Minibinder design against MMS19

The target was the MMS19 nucleotide excision repair protein from Mesangiospermae.

Target sequence: MVFFSSGAKSCLSYAGKECIVENIRIIISVLAQLVSYPHMMVVRETALQCFVAMSSFPHSKVYRMRPQVLQAAIKALDDKKRAVRQEAVRCRQTWQSSFA

Starting binder: NDIEELISKILQILKYLIRNVIKERKEAKELIDMLERLLKSLLKSISDDEKRIRRKLRRAIRILERVKEIAEKGGPTPEDIRELRRAVERALRD

Predicted starting complex, target first:
């Protein structure tokens, strides 16, 4: 899939997507660690929101990371905080359906 | 755009982590190190033409370095906490 409609002339949007794709493994690893942060639910919730936002990336570039994202979301389904569990459901659903 | 959104989320997370790092929580220190490595990798990857994004990345990296410096000196003053929060909010607005 080519969601480079950003191939439009926005240099910030174009450069940003390329930079994120280049660093996707590091980003996913950091976000997965943030999902596991035990001391503040807002950190865990925000990390899951980042995963949801990343589902709009080109499929071929993020597909390899799908198992790691889903693993983090599935673990967060058992989070003690409802807000985190709700975002985990959203994350799992988005990443499951984006690649169906 | 996607990279600015990511940087903004990292800055938001950093705002919440500052207190935990200064209270010497091991998990927060580990996350600060990982965030610093990520931001430096993004800075290395982003085009030199993207001056605004690069400035935002440098500000975020500087904040992370400052948090580590404050933690090493044996704990924050109230002024240190205000300094860091103002720096984060300034970086978020840019």
């Amino acid at each position: 899939m080519v969601f480079f409609s950003s191939g439009a002339k926005s240099c910030l949007s174009y450069a940003g997507k390329e930079c994120i794709v280049e660093n996707i493994r590091i980003i996913i690893s950091v976000l997965a660690q943030l999902v596991s942060y035990p001391h503040m639910m807002v950190v865990r919730e925000t990390a899951l929101q980042c995963f949801v936002a990343m589902s709009s990336f080109p499929h071929s570039k993020v597909y390899r990371m799908r198992p790691q994202v889903l693993q983090a979301a599935i673990k967060a389904l058992d989070d003690k905080k409802r807000a985190v569990r709700q975002e985990a459901v959203r994350c799992r659903q988005t990443w499951q359906s984006s690649f169906a | 755009n996607d990279i600015e959104e990511l940087i903004s989320k990292i800055l938001q997370i950093l705002k919440y982590l500052i207190r935990n790092v200064i209270k010497e929580r091991k998990e927060a220190k580990e996350l600060i190190d990982m965030l610093e490595r990520l931001l430096k990798s993004l800075l290395k990857s982003i085009s030199d033409d993207e001056k605004r994004i690069r400035r935002k990345l440098r500000r975020a990296i500087r904040i992370l370095e400052r948090v580590k410096e404050i933690a090493e000196k044996g704990g924050p003053t109230p002024e240190d906490i205000r300094e860091l929060r103002r720096a984060v909010e300034r970086a978020l607005r840019d």

All structures and outcomes here were computed rather than measured, and real binding may differ.

The first candidate changed binder glutamate 5 to histidine and asparagine 20 to threonine, both in helix 1, and was predicted to bind more weakly than the starting design. Position 5 had no steady target contact with either side chain. Asn20 had grazed target Tyr37, His39 and Met40, whereas Thr20 hydrogen-bonded to Tyr37. These contacts did not explain the loss.

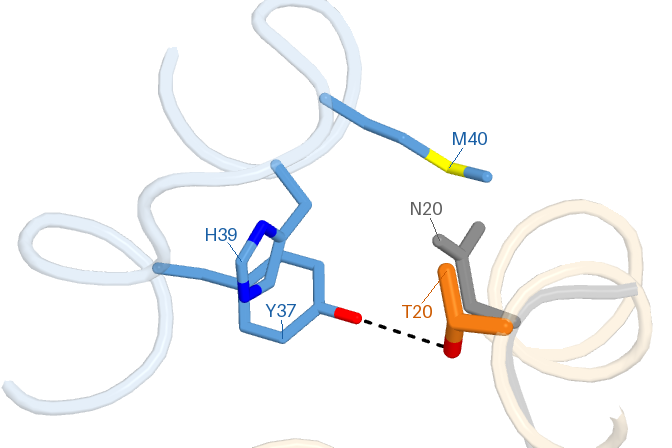
Asparagine 20 to threonine, with the old side chain gray, the new one orange, and target Tyr37, His39 and Met40 blue. In every panel, a dashed line is a polar contact in that particular model; the discussion ignores those that don't recur across predictions.

Changing binder glutamate 27 to leucine, in the loop after helix 1, was predicted to destabilize the complex greatly. Glu27 had rested against target Tyr37 and Pro38 and hydrogen-bonded to His39. The variant could not be placed reliably, so the starting arrangement may have depended on that polar contact.

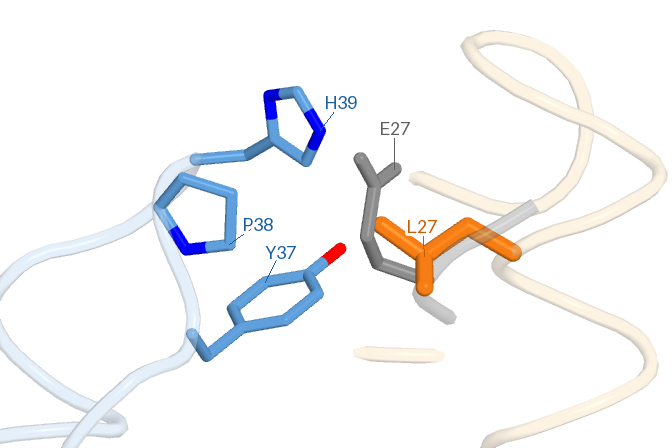
Glutamate 27 to leucine, overlaid on the earlier pose, with target Tyr37, Pro38 and His39.

Binder glutamate 27 to proline was also predicted to be very damaging, and left the binding mode uncertain. Proline has no hydrogen-bonding side chain and restricts the backbone, and either property could have disturbed the loop's fit against target Tyr37 through His39 in this design.

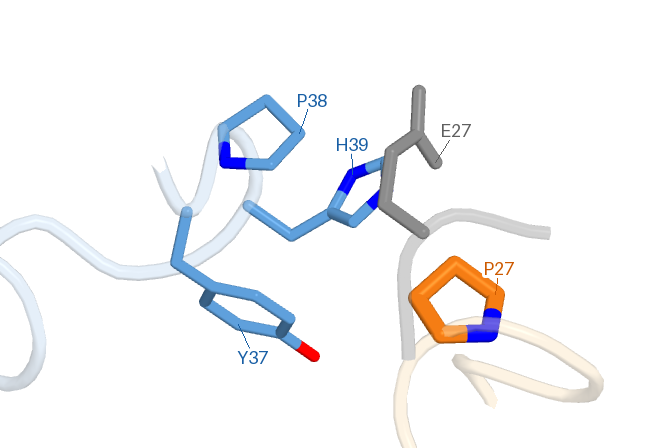
Glutamate 27 to proline, with target Tyr37, Pro38 and His39.

A candidate pairing binder lysine 9 to arginine with asparagine 20 to alanine was predicted to bind much more weakly. Lys9, in helix 1, had lain against target Thr46 and Cys50 and hydrogen-bonded to Gln49, while Asn20 had made only glancing contact. No dependable complex emerged, and neither edit could be singled out.

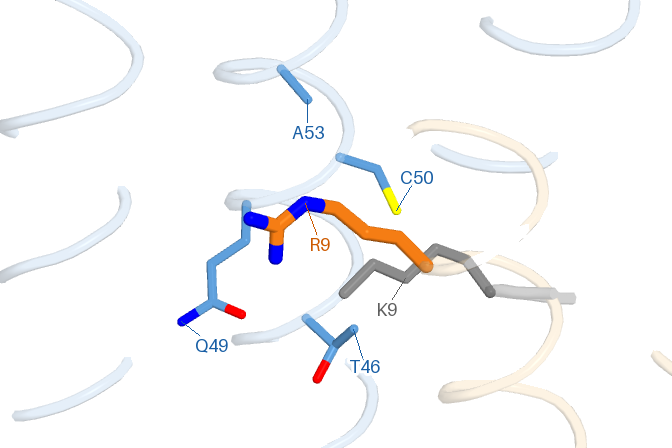
Lysine 9 to arginine, with target Thr46, Gln49, Cys50 and Ala53.

Binder glutamate 27 to lysine, leucine 31 to glutamine and leucine 38 to tyrosine were together predicted to weaken binding sharply. Lys27 lost the loop's contacts. In helix 2, Leu31 had packed against target Gln33, Leu34 and Tyr37, but Gln31 only hydrogen-bonded to Gln33. Tyr38 met target Asn23 and Ile27, where Leu38 had covered Ile26, Ile27 and Val30. The binder shifted, moving its Leu6 from target Ile27 to Cys50, Met54 and Phe57. Poorer nonpolar packing by helix 2 may have contributed to the loss.

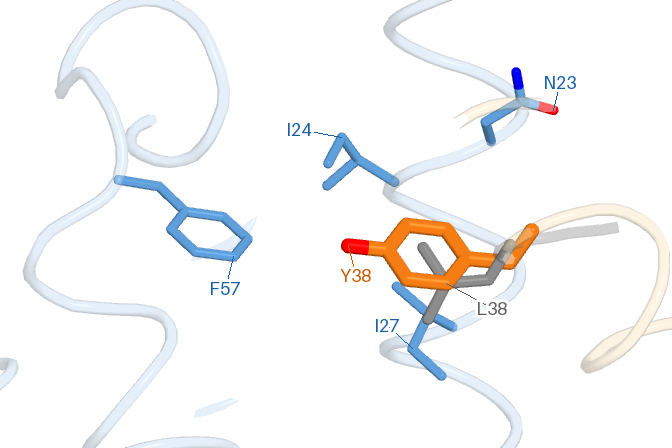
Leucine 38 to tyrosine, with the old binder overlaid on the new pose and target Asn23, Ile24, Ile27 and Phe57.

On its own, binder leucine 38 to arginine was predicted to destabilize the complex severely, and no trustworthy placement was found. Target Ile26, Ile27 and Val30 formed a nonpolar patch that probably could not accommodate a charged group.

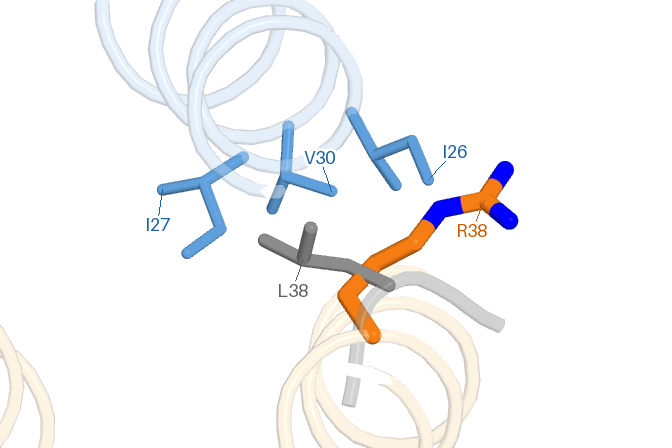
Leucine 38 to arginine, with target Ile26, Ile27 and Val30.

Binder leucine 38 to histidine was likewise predicted to be highly damaging, with the docking unresolved. Like tyrosine, histidine put a ring with polar atoms in place of an aliphatic side chain, suggesting that the patch preferred leucine's shape and hydrophobicity.

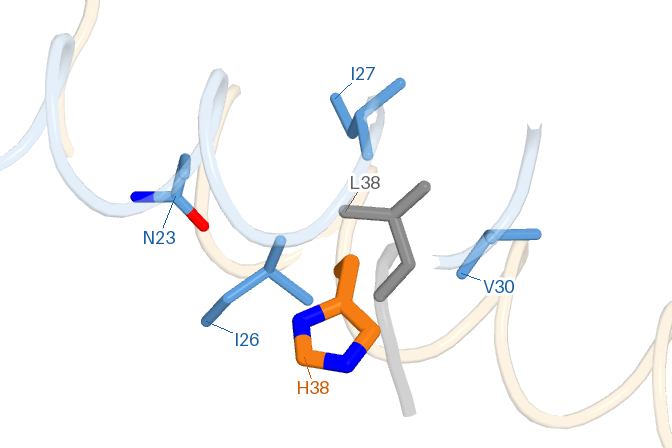
Leucine 38 to histidine, with target Asn23, Ile26, Ile27 and Val30.

With binder glutamate 4 to isoleucine, early in helix 1, the candidate was predicted to bind more weakly. Neither side chain touched the target consistently, and binder Asp2 gained a salt bridge to target Lys17. The contacts offered no clear cause for the decline.

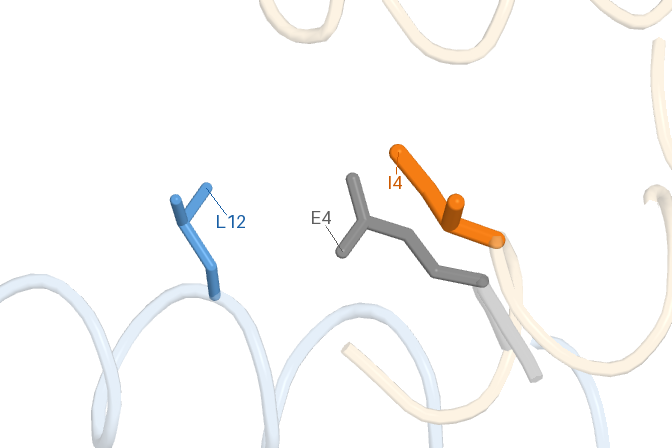
Glutamate 4 to isoleucine, with target Leu12.

Binder lysine 9 to glycine was predicted to weaken binding greatly and gave no convincing pose. Glycine removed the side chain that had reached target Thr46, Gln49 and Cys50, and may also have loosened helix 1.

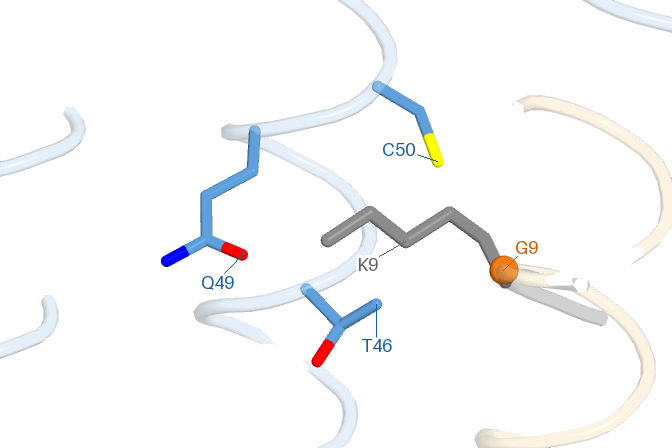
Lysine 9 to glycine, overlaid on the earlier pose, with target Thr46, Gln49 and Cys50.

The combination of binder arginine 25 to leucine, leucine 31 to methionine and methionine 34 to tyrosine was predicted to destabilize the complex heavily. Arg25, in the loop, had touched target His39. In helix 2, Leu31 had met target Gln33, Leu34 and Tyr37, and Met34 had met Val30 and Gln33. Without a reliable structure, the loss could not be traced to one edit.

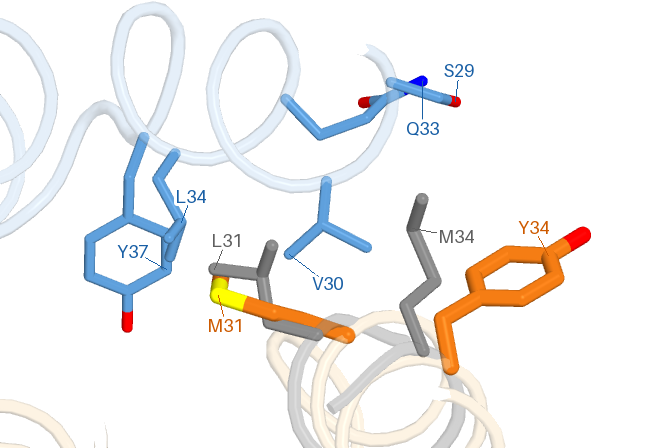
Leucine 31 to methionine and methionine 34 to tyrosine, overlaid on the earlier pose, with target Ser29, Val30, Gln33, Leu34 and Tyr37.

Binder aspartate 2 to alanine, at the start of helix 1, was predicted to strengthen binding, and this candidate replaced the starting design as the current lead. Asp2 had touched target Lys17 and Phe57, while Ala2 kept only Phe57. A small nonpolar side chain probably suited the aromatic ring better than a carboxylate did.

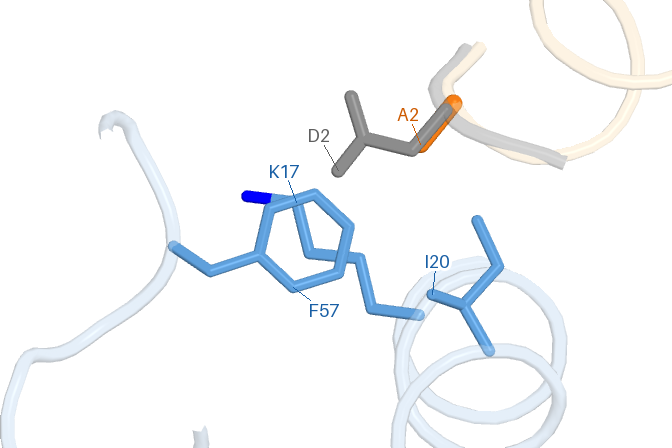
Aspartate 2 to alanine, with target Lys17, Ile20 and Phe57.

Made alone on the current lead, binder lysine 9 to arginine was predicted to be tolerated, with no clear gain, and was not kept. Lys9 touched target Thr46 and Cys50 here, and Arg9 retained Cys50. The earlier loss with arginine may therefore have reflected the accompanying Ala20 or the different background.

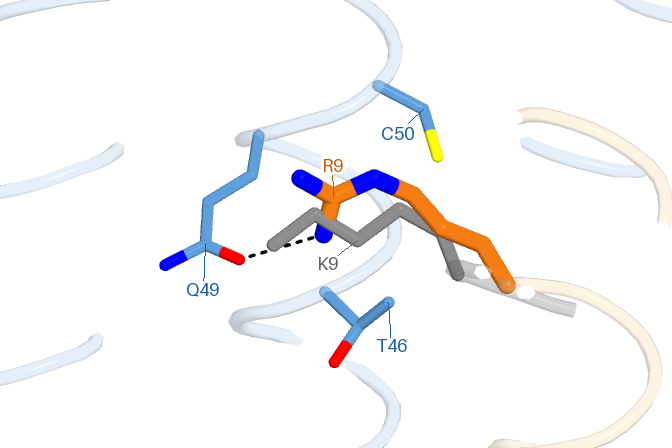
Lysine 9 to arginine, with target Thr46, Gln49 and Cys50.

Binder leucine 42 to valine, in helix 2, and glutamate 50 to alanine, in the following loop, were jointly predicted to stabilize the complex, and both entered the current lead. Leu42 had packed against target Cys19 and Asn23, whereas Val42 sat on Ile27. Ala50 gave up the contact of Glu50 with target Leu12. The binder also moved: its Ile3 left target Cys19 and Ile20 for Phe57, its Leu6 left Ile27, its Ala2 reached Ser56 and its Glu5 reached Ala53. This new seating may have explained the gain, though neither edit was tested alone.

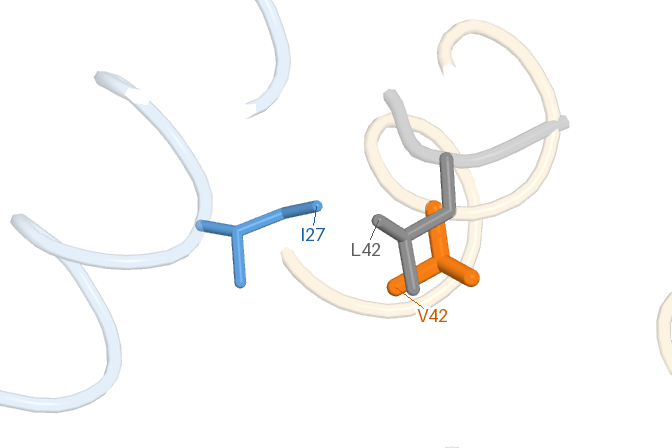
Leucine 42 to valine, with the old binder overlaid on the new pose and target Ile27.

A candidate carrying binder asparagine 20 to leucine, glutamate 27 to proline and serine 45 to alanine was predicted to bind more tightly and became the current lead. Leu20 packed against target Met40, a suitably nonpolar partner that Asn20 had only brushed. Pro27 lost a backbone hydrogen bond to target Tyr37 and contact with His39. Ala45, in helix 2, skimmed target Ile20, Asn23 and Ile27 much as Ser45 had, and binder Met34 gained contact with target Val30 and Gln33. The credit could not be divided, but the shifted pose or the companion edits had apparently made Glu27 dispensable.

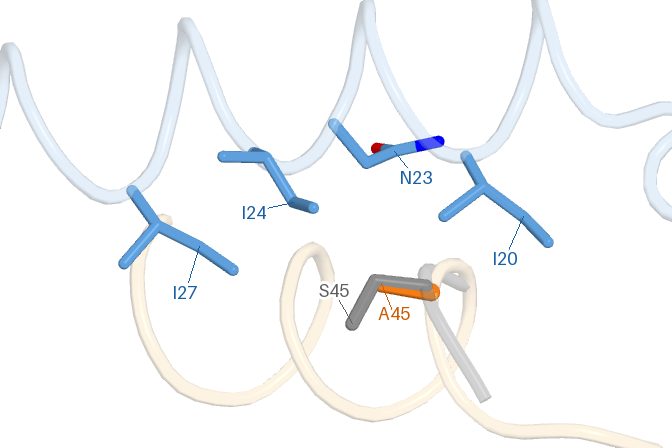
Serine 45 to alanine, with target Ile20, Asn23, Ile24 and Ile27.

Binder lysine 9 to arginine, valine 42 to threonine and lysine 44 to arginine were predicted to leave binding about the same, and were not adopted. Arg9 still lay against target Thr46, Gln49 and Cys50 but lacked lysine's hydrogen bond to Gln49. The more polar Thr42 only grazed target Ile27, and Arg44, in helix 2, kept lysine's contact with target Asn23. Binder Leu20 lost target Met40 and binder Ser41 lost Ile27, without evident net cost.

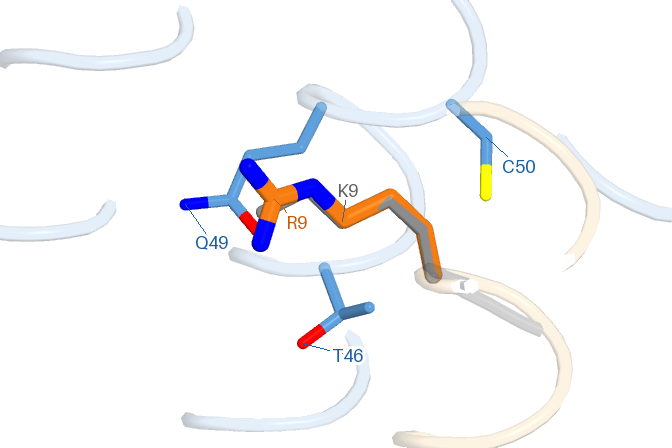
Lysine 9 to arginine, with target Thr46, Gln49 and Cys50.

Binder leucine 6 to phenylalanine, in helix 1, was predicted to be neutral, so the current lead stood. Phe6 kept leucine's contacts with target Cys50, Met54 and Phe57 and also reached Ile27. Binder Ile10 gained target Cys50, but binder Lys9, Tyr16 and Met34 lost target Cys50, Met40 and Val30, respectively. The gains and losses may have cancelled.

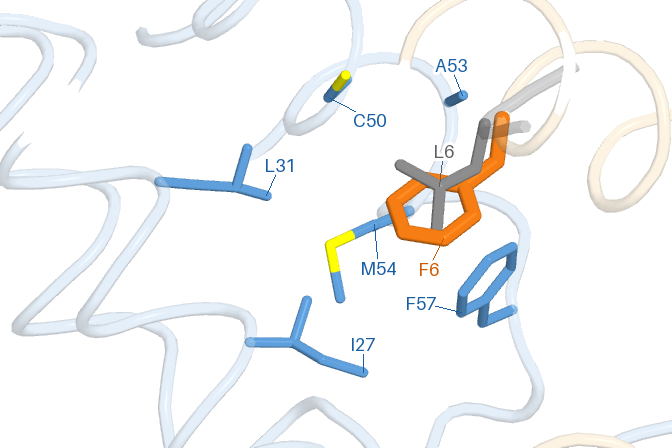
Leucine 6 to phenylalanine, with target Ile27, Leu31, Cys50, Ala53, Met54 and Phe57.

The best design overall carried Ala2, Leu20, Pro27, Val42, Ala45 and Ala50. It was predicted to bind much more tightly than the starting binder, with a confidently modelled interface.

Final binder: NAIEELISKILQILKYLIRLVIKERKPAKELIDMLERLLKSVLKAISDDAKRIRRKLRRAIRILERVKEIAEKGGPTPEDIRELRRAVERALRD

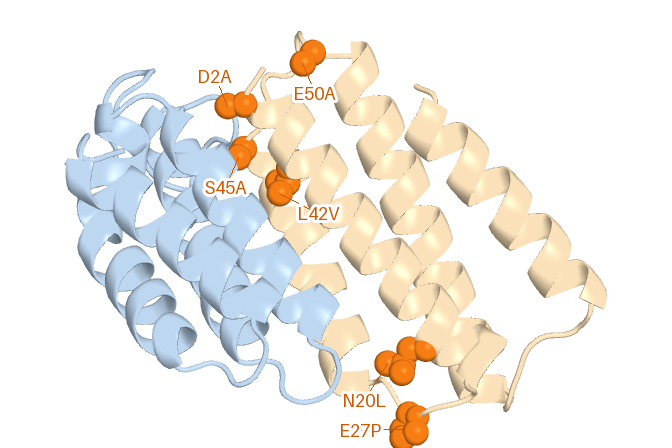
The final complex, with the target pale blue, the binder pale orange and the side chains that differ from the start as orange spheres.

The predictions favored two binder helices presenting mostly nonpolar side chains to MMS19. On helix 1, that meant a small uncharged residue at position 2 beside target Phe57, and leucine or phenylalanine at 6 against target Cys50, Met54 and Phe57. Position 9 suited a long side chain, lysine or arginine, along target Thr46, Gln49 and Cys50. Binder Ile13, Tyr16 and Leu20 covered target Met40, Val42, Val43 and Thr46, though the first two were never varied. On helix 2, binder Leu31 and Met34 met the surface around target Tyr37, Leu38 packed against target Ile27, Val30 and Leu31, and Val42 adjoined Ile27.

The predictions argued against charged or polar ring side chains at binder position 38, glycine at 9 and isoleucine at 4. They disfavored replacing binder Glu27 in the starting design, yet accepted proline there alongside other edits once the binder had shifted.